User: How does this nanobody sit on its target, a DUF4367 domain-containing protein from Bacillales?

Target: MSDLNGNENDQLEIFFINKELPRNHYSILIQPIEYGLEFREEQIEQKNILEDGNESIYTTTVFLGFNLLVFEKDGWQYILSIDKRNSDIVTKEVLLQIANSIK

Starting nanobody: QVQLQESGGGLVQAGGSLRLSCTTSGLTLRIQSVSWFRQAPGEEREFVGAILAGFSLTDYADSVKGRFTISRDNAKNTFYLQMNSLKTEDTAVYYCAAQIKEPGGSGEWEDYWGQGTQVTVSS

Structure prediction before any mutation:
Amino acid sequence: MSDLNGNENDQLEIFFINKELPRNHYSILIQPIEYGLEFREEQIEQKNILEDGNESIYTTTVFLGFNLLVFEKDGWQYILSIDKRNSDIVTKEVLLQIANSIK
Amino acid sequence: QVQLQESGGGLVQAGGSLRLSCTTSGLTLRIQSVSWFRQAPGEEREFVGAILAGFSLTDYADSVKGRFTISRDNAKNTFYLQMNSLKTEDTAVYYCAAQIKEPGGSGEWEDYWGQGTQVTVSS
Repeated sequence: MSDLNGNENDQLEIFFINKELPRNHYSILIQPIEYGLEFREEQIEQKNILEDGNESIYTTTVFLGFNLLVFEKDGWQYILSIDKRNSDIVTKEVLLQIANSIK
Repeated sequence: QVQLQESGGGLVQAGGSLRLSCTTSGLTLRIQSVSWFRQAPGEEREFVGAILAGFSLTDYADSVKGRFTISRDNAKNTFYLQMNSLKTEDTAVYYCAAQIKEPGGSGEWEDYWGQGTQVTVSS
């Protein structure tokens, strides 16, 4: 059982940096589902079914500056995040496309 | 029982820097997020920034972006707010808040708040 103080082996964080907008990025955060983030009902804006049948949750209210798409696959929670300043380019639909590309 | 405690507040000249600390009591806590808020006299409490615990993902209010940085010391169960290029309008009481789940509890995340620490920026 890991806790906040010593559990780096439970998490993976990958950043994708937009070269043309260097202050903007998206990231993929991955952790075991038993330690996954939980969201209150009012934070869940939309649920979508991914191509593999897994449910995704879209939220724009957990962080003020970021939109998140969250799903679970094979015992892991995936959190896709995008800076809201680029949300007209990296829309929910783009995040869903990214989620569907993760095998 | 969980308690949050801020420290590091004080008087600083405009353009200067100050680092606030937020320390949690208890060793086996599950912390989902830590946020910083501030409240100036006569104003509503406003969001300053937040960090998802366990990740480097941070979020900031536009008024402090580029000047303030939130970080964590994993060894000390402590979260920091580094404030640079301070302005007089940054004068406020600063609070940390955290979403915490106790390991032996019913599985409910609860919100905890610190007592606040005063930051005063003089011109």

Reply: The structures and binding outcomes here are all computer predictions, not measurements. The binder's CDR2 loop lays Leu52, Phe55 and Leu57 across a hydrophobic patch formed by target Leu29, Leu37, Phe63 and Phe66. In CDR3, Lys101 and Asp111 form salt bridges with target Glu38 and Arg40, respectively.

User: What happens on changing the binder's arginine 30 to proline and serine 56 to asparagine?

Reply: Arg30, in CDR1, grazes target Tyr35 and Gly36, while Ser56 hydrogen-bonds to target Glu13. The pair is predicted to be deleterious, so the starting design stays. No reliable pose emerges, leaving no contacts to explain why.

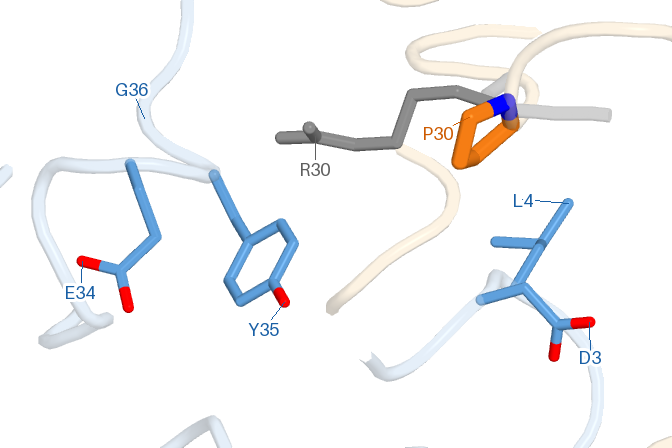
Arginine 30 to proline is overlaid on the earlier pose near target Tyr35 and Gly36, with the old side chain gray, the new one orange and target residues blue. Only one of the repeated predictions is pictured each time, with dashes for its possible hydrogen bonds; the discussion ignores those that don't recur across predictions.

User: What about glycine 107 to lysine?

Reply: This CDR3 glycine lightly touches target Glu38. The replacement is predicted to be beneficial and is carried forward. Lys107 finds no steady partner, but the pose shifts: binder Lys101 and Trp109 release target Glu38, and hydrogen bonds form to target Tyr35 and Arg40. The benefit may therefore be indirect.

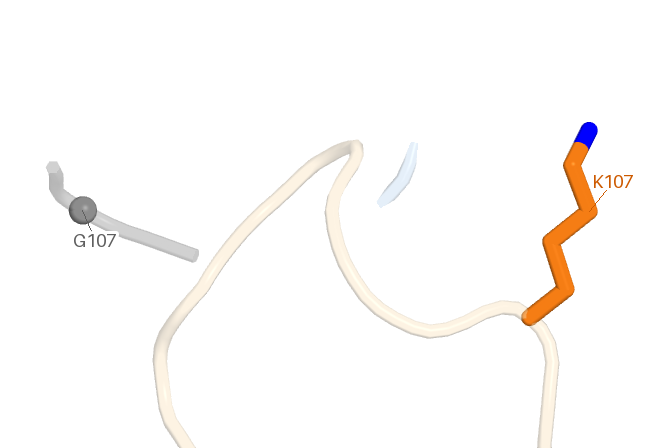
Glycine 107 to lysine is shown with the old binder overlaid on the new pose and no target residue near enough to draw.

User: And serine 33 to isoleucine with tryptophan 109 to phenylalanine?

Reply: Ser33 in CDR1 has no stable contact, and Trp109 in CDR3 skims target Arg40, Thr61 and Val62. Predicted to be beneficial, this variant becomes the best design so far. Ile33 rests against target Phe63, while Phe109 only brushes Arg40. Extra hydrophobic coverage plausibly helps, though neither replacement is tested alone.

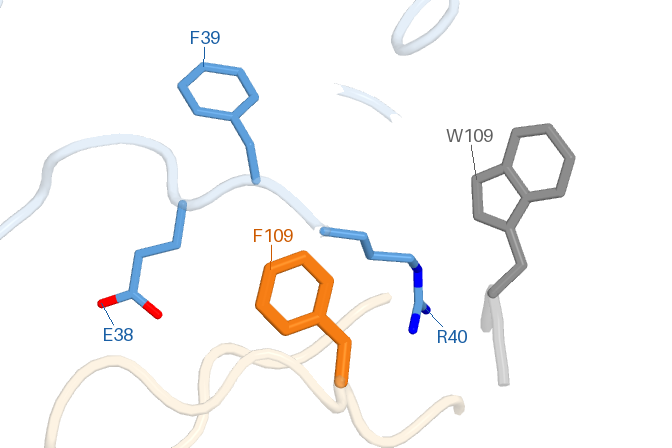
Tryptophan 109 to phenylalanine appears beside target Glu38, Phe39 and Arg40, with the old binder overlaid on the new pose.

User: How does phenylalanine 55 to arginine fare?

Reply: The ring lies across target Gln11, Glu13, Leu29, Ile30 and Gln31. Its replacement is predicted to be strongly deleterious and is dropped. Arg55 holds no steady contact, and neighboring Ser56 and Leu57 each lose an interaction. A flexible, charged chain seems a poor substitute for a flat ring on these strands.

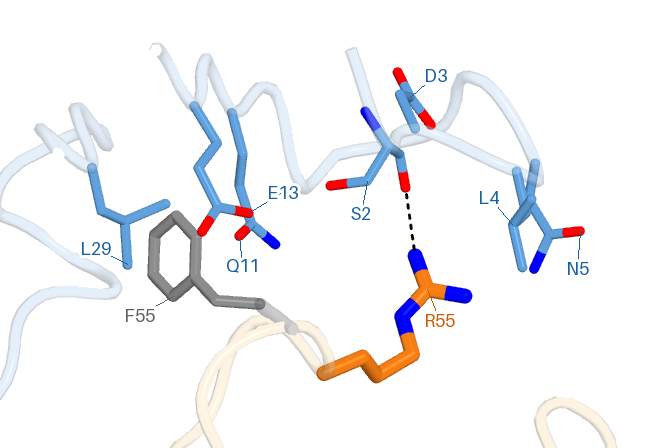
Phenylalanine 55 to arginine is shown with target Gln11, Glu13 and Leu29.

User: What of alanine 53 to glutamate plus glycine 54 to alanine?

Reply: Both CDR2 residues just reach target Gln11. The prediction is deleterious, and neither is kept. Glu53 has no lasting partner, Ala54 grazes target Gln11 and Gln31, and binder Phe55 and Ser56 each lose a contact with target Glu13. The added side chains may nudge the loop out of place.

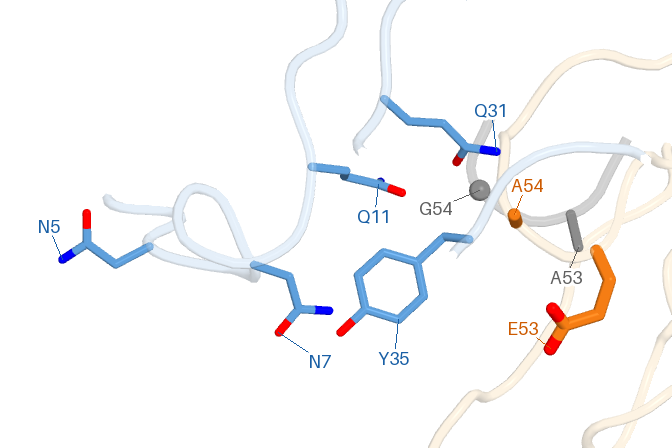
Alanine 53 to glutamate and glycine 54 to alanine appear near target Gln11, Gln31 and Tyr35.

User: And arginine 30 to isoleucine with glycine 105 to lysine?

Reply: Neither has a steady contact in the best design so far. Together the replacements are predicted to be strongly beneficial, and both are kept. Ile30 settles against target Tyr35, while Lys105 in CDR3 brushes target Glu38. The pose shifts, bringing binder Ile33 onto target Leu37 and binder Ala50 onto target Phe63. Broader nonpolar packing is a likely reason, although the credit cannot be divided.

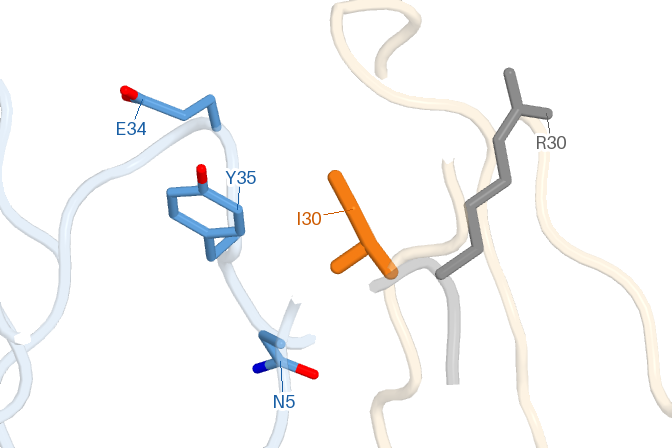
Arginine 30 to isoleucine is shown beside target Asn5, Glu34 and Tyr35.

User: What about isoleucine 33 to arginine and glycine 54 to arginine?

Reply: Ile33 sits against target Leu37 and Phe63, and Gly54 skims target Gln11. This variant is predicted to be deleterious and is set aside. Arg33 keeps Phe63 and bonds to the target's Val62 backbone, but leaves Leu37. Arg54 gains a salt bridge to target Asp10 and hydrogen bonds to Gln11 and Gln31. These gains may not repay the cost of burying charge, or the hydrogen bonds that binder Gln99 and Lys101 lose.

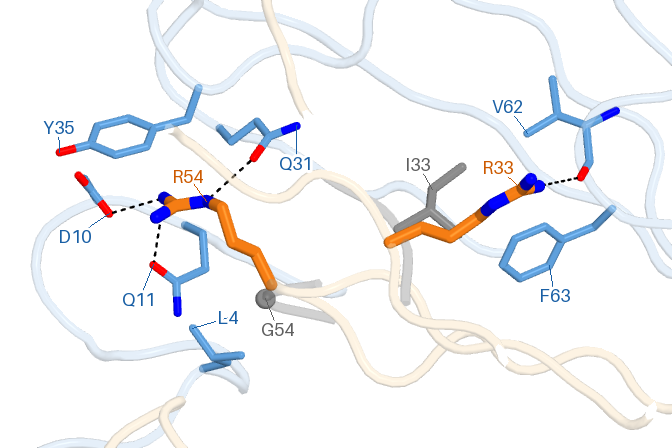
Isoleucine 33 to arginine and glycine 54 to arginine appear with target Asp10, Gln11, Gln31, Val62 and Phe63.

User: How about leucine 57 to tryptophan with phenylalanine 109 to valine?

Reply: Leu57 touches target Phe63 and Phe66, and Phe109 now lies along target Glu38, Phe39 and Arg40. A strongly deleterious effect is predicted, so both stay as they were. Trp57 adds target Leu29, but Val109 retains only Glu38. The pose shifts and CDR1 loses packing against target Tyr35 and Leu37, suggesting that the size changes unsettle the wider fit.

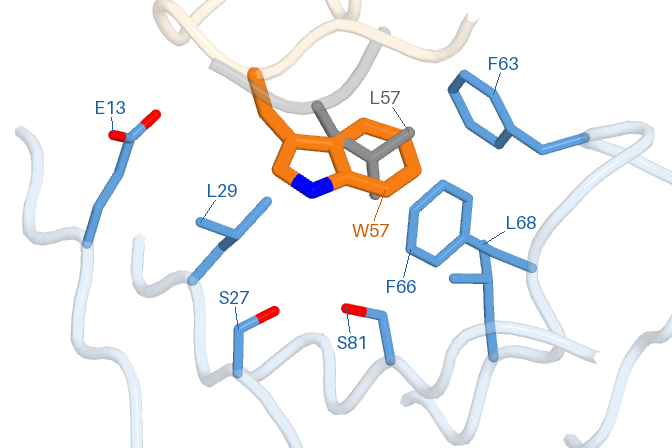
Leucine 57 to tryptophan is shown among target Leu29, Phe63 and Phe66.

User: And lysine 101 to leucine with lysine 107 to phenylalanine?

Reply: Lys101 now bonds to the target backbone at Glu34 and Gly36, leans on Tyr35 and pairs with Glu38. The backbone of Lys107 also bonds to that glutamate. The variant is predicted to be strongly deleterious and is discarded. Both new side chains merely rest against target Glu38. This acidic site probably prefers positive charge and hydrogen-bond donors, which neither side chain offers.

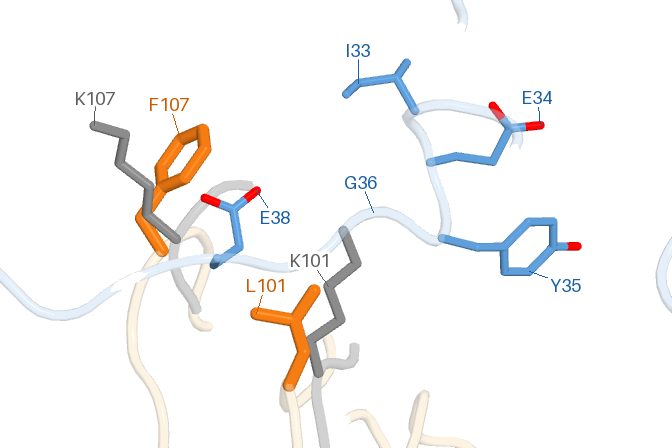
Lysine 101 to leucine and lysine 107 to phenylalanine appear near target Glu34, Tyr35, Gly36 and Glu38.

User: What follows from aspartate 59 to alanine and aspartate 111 to isoleucine?

Reply: Asp59 in CDR2 hydrogen-bonds to the backbone of target Leu64 and Gly65, and Asp111 pairs with target Arg40. The combination is predicted to be deleterious, so the aspartates remain. Ala59 touches target Phe63 and Phe66, while Ile111 has no stable partner. Losing the polar links at either site could account for the result.

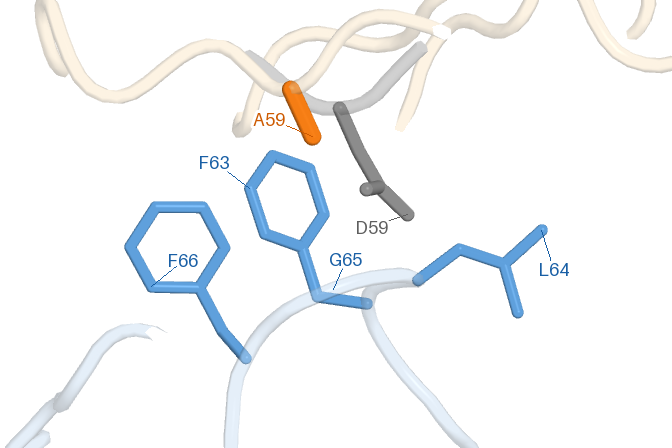
Aspartate 59 to alanine is shown against target Phe63, Leu64, Gly65 and Phe66.

User: What about glycine 54 to glutamine with phenylalanine 55 to methionine?

Reply: Gly54 grazes target Gln11, beside the strand surface that Phe55 covers. These replacements are predicted to be deleterious and are not adopted. Gln54 makes only glancing contacts, and Met55 keeps all the ring's partners except target Ile30. Methionine may mimic the ring imperfectly, though the glutamine could also be responsible.

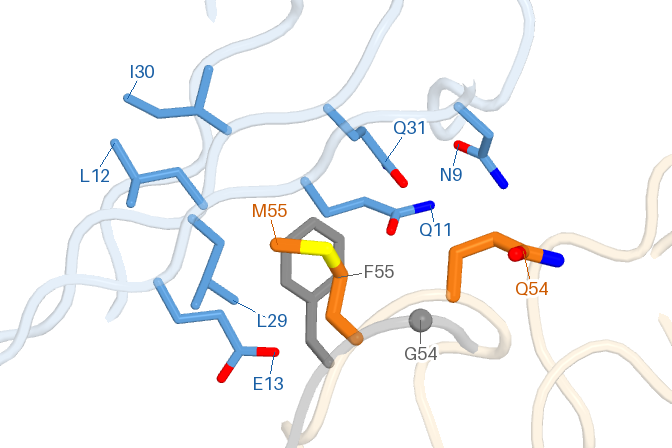
Glycine 54 to glutamine and phenylalanine 55 to methionine appear with target Gln11, Glu13, Leu29, Ile30 and Gln31.

User: And leucine 52 to tyrosine with phenylalanine 109 to leucine?

Reply: Leu52 nestles against target Leu37 and Phe63, and Phe109 spans target Glu38 to Arg40. The predicted effect is strongly deleterious, and the variant is dropped. Both new residues keep those partners, and Tyr52 adds target Leu68. However, binder Ile33 loses target Leu37, and binder Phe55 loses target Ile30. The larger tyrosine may crowd its neighbors.

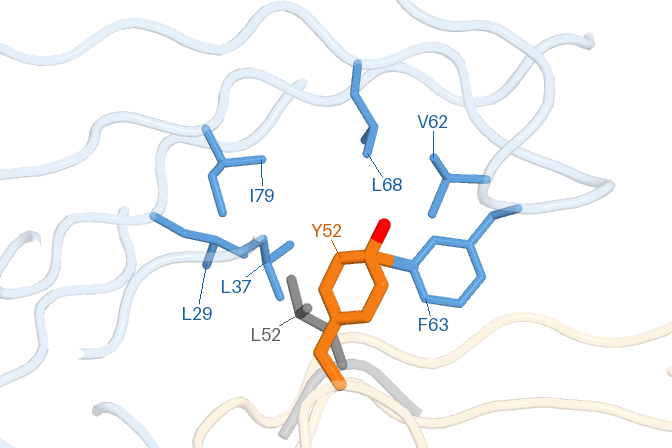
Leucine 52 to tyrosine is shown among target Leu37, Phe63 and Leu68.

User: How do isoleucine 30 to phenylalanine and phenylalanine 55 to tyrosine fare?

Reply: Binder Ile30 leans on target Tyr35, and Phe55 covers the target strands around Leu29. This pair is predicted to be strongly deleterious and is left behind. Phe30 makes no steady contact, while Tyr55 gains a hydrogen bond to target Gln31 but loses target Ile30. One new bond apparently cannot offset the lost packing.

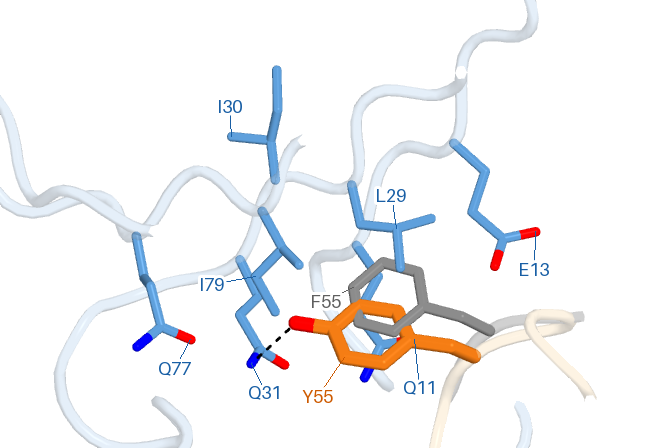
Phenylalanine 55 to tyrosine appears beside target Gln11, Glu13, Leu29, Ile30 and Gln31.

User: What about isoleucine 33 to methionine plus phenylalanine 55 to serine?

Reply: Ile33 bridges target Leu37 and Phe63, and Phe55 reaches from target Gln11 across to Gln31. The prediction is strongly deleterious, so neither replacement is retained. Met33 trades Leu37 for target Val62, and Ser55 touches only target Leu29. Serine is probably too small to cover this surface, and the CDR1 change may add to the cost.

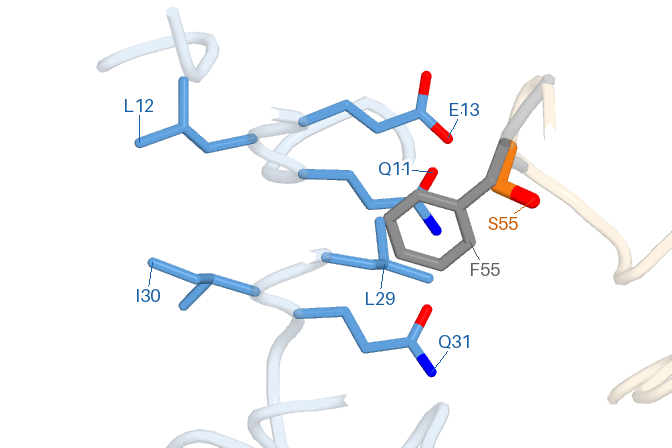
Phenylalanine 55 to serine is shown with target Gln11, Glu13, Leu29 and Gln31.

User: And glycine 54 to aspartate with aspartate 59 to tyrosine?

Reply: Gly54 brushes target Gln11, while Asp59 holds the target loop from Phe63 to Gly65. Predicted to be strongly deleterious, this variant is also dropped. It cannot be placed on the target with confidence, so the structural cause is unclear.

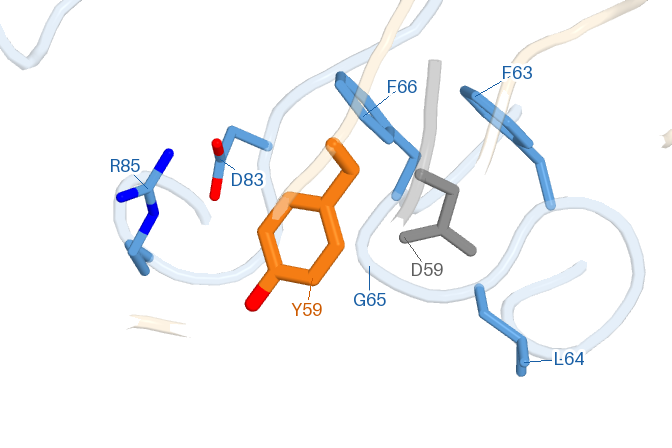
Aspartate 59 to tyrosine is drawn near target Phe63, Leu64, Gly65 and Phe66.

User: What does isoleucine 30 to glycine do?

Reply: The isoleucine rests on target Tyr35. Removing its side chain is predicted to be deleterious, so it stays. Gly30 has no stable contact, and no other contacts change. This single replacement suggests that packing against the tyrosine ring contributes in its own right.

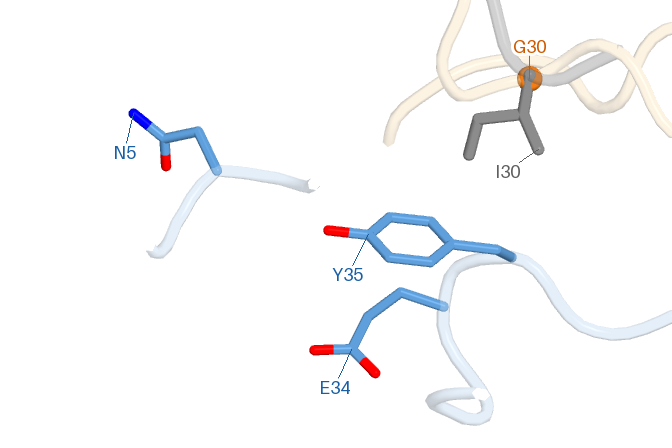
Isoleucine 30 to glycine appears beside target Asn5, Glu34 and Tyr35.

User: How about leucine 57 to tryptophan with phenylalanine 109 to leucine?

Reply: Leu57 meets target Phe63 and Phe66, and Phe109 lines target Glu38 to Arg40. The variant is predicted to be strongly deleterious and is not kept. Trp57 adds target Leu29 and Ser81, and Leu109 preserves the ring's partners, yet binder Ile33 comes off target Leu37. Both variants with Trp57 lose that contact, hinting at excess bulk, but both also give up Phe109.

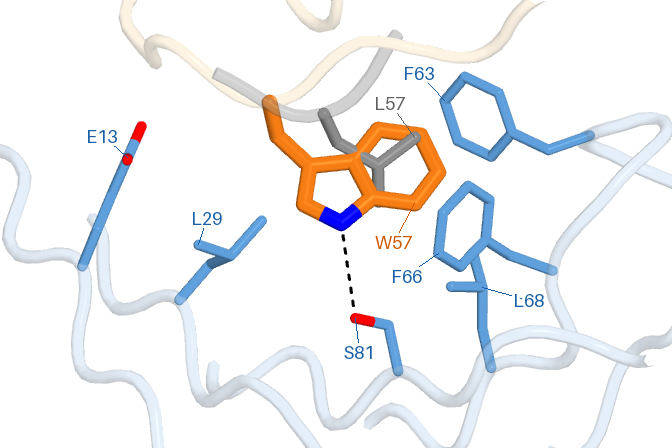
Leucine 57 to tryptophan is shown with target Leu29, Phe63, Phe66 and Ser81.

User: And phenylalanine 55 to tyrosine with aspartate 59 to tyrosine?

Reply: Phe55 lies over the target strands, and Asp59 bonds to the target backbone at Leu64 and Gly65. A strongly deleterious outcome is predicted, leaving the best design so far unchanged. Tyr55 bonds to target Gln31 but loses target Glu13 and Ile30. Tyr59 touches target Phe66 without the backbone bonds. Both CDR2 footholds probably suffer.

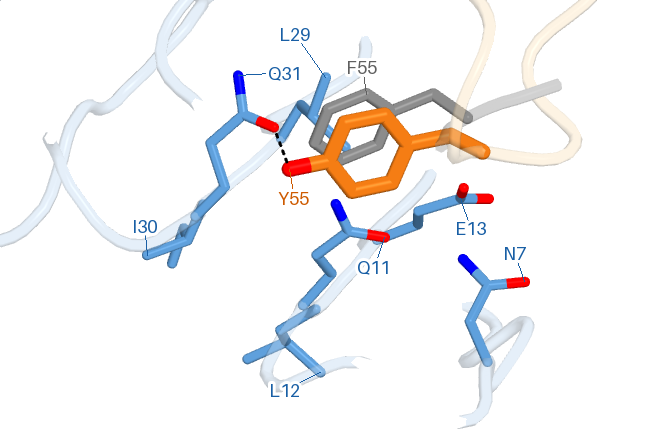
Phenylalanine 55 to tyrosine is drawn among target Gln11, Glu13, Leu29, Ile30 and Gln31.

User: What about isoleucine 33 to leucine with phenylalanine 55 to tyrosine?

Reply: Ile33 contacts target Leu37 and Phe63, while Phe55 covers target Gln11, Glu13 and Leu29 to Gln31. These replacements are predicted to be strongly deleterious, and neither is kept. Leu33 retains only Phe63. Tyr55 bonds to Gln31 and reaches target Leu37 and Ile79, leaving target Gln11, Glu13 and Ile30. Even conservative changes seem able to upset the fit here.

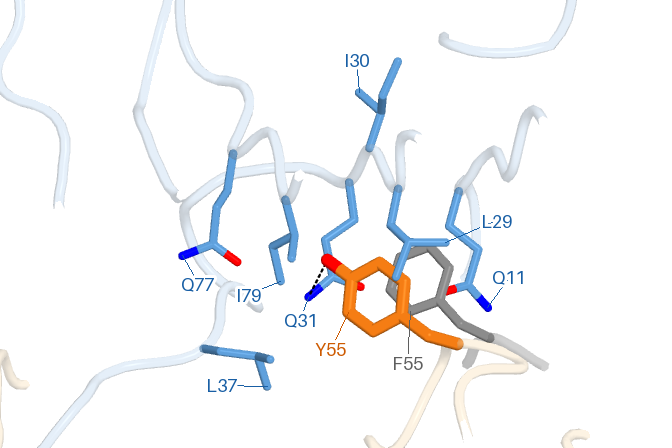
Phenylalanine 55 to tyrosine appears with target Leu29, Gln31, Leu37 and Ile79.

User: Which design comes out best overall?

Reply: It combines arginine 30 to isoleucine, serine 33 to isoleucine, glycine 105 to lysine, glycine 107 to lysine and tryptophan 109 to phenylalanine. Its predicted binding is far better than the starting design's, and its interface is modelled with confidence.

Final nanobody: QVQLQESGGGLVQAGGSLRLSCTTSGLTLIIQIVSWFRQAPGEEREFVGAILAGFSLTDYADSVKGRFTISRDNAKNTFYLQMNSLKTEDTAVYYCAAQIKEPGKSKEFEDYWGQGTQVTVSS

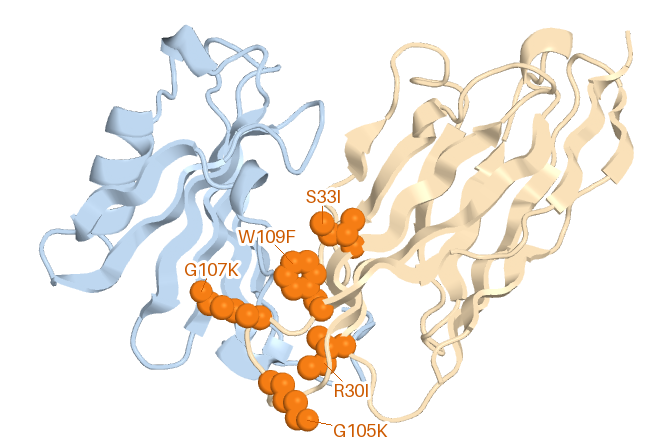
The whole final complex shows the target in pale blue and the binder in pale orange, with side chains that differ from the start as orange spheres.

User: What does this target want from a binder?

Reply: The predictions favor medium-sized aliphatic side chains on its hydrophobic surface: binder Ile30 on target Tyr35, Ile33 and Leu52 on target Leu37 and Phe63, and Leu57 on target Phe63 and Phe66. They favor phenylalanine at binder position 55, across the strands, and at 109, along target Glu38 to Arg40, although 109 is never changed alone.

Around that core, they favor matched polar groups: binder Asp59 for the target backbone at Leu64 and Gly65, Lys101 for target Glu38 and the nearby backbone, and Asp111 for target Arg40. Lysine is preferred to glycine at binder position 107, perhaps indirectly.

They argue against replacing binder Phe55, adding a side chain at Gly54, putting bulky aromatics at 30, 52 or 57, and making the charged anchors hydrophobic. Much of that evidence comes from paired replacements, so individual blame is uncertain. Overall, the predictions favor extending the hydrophobic packing while preserving these anchors, over new contacts that displace them.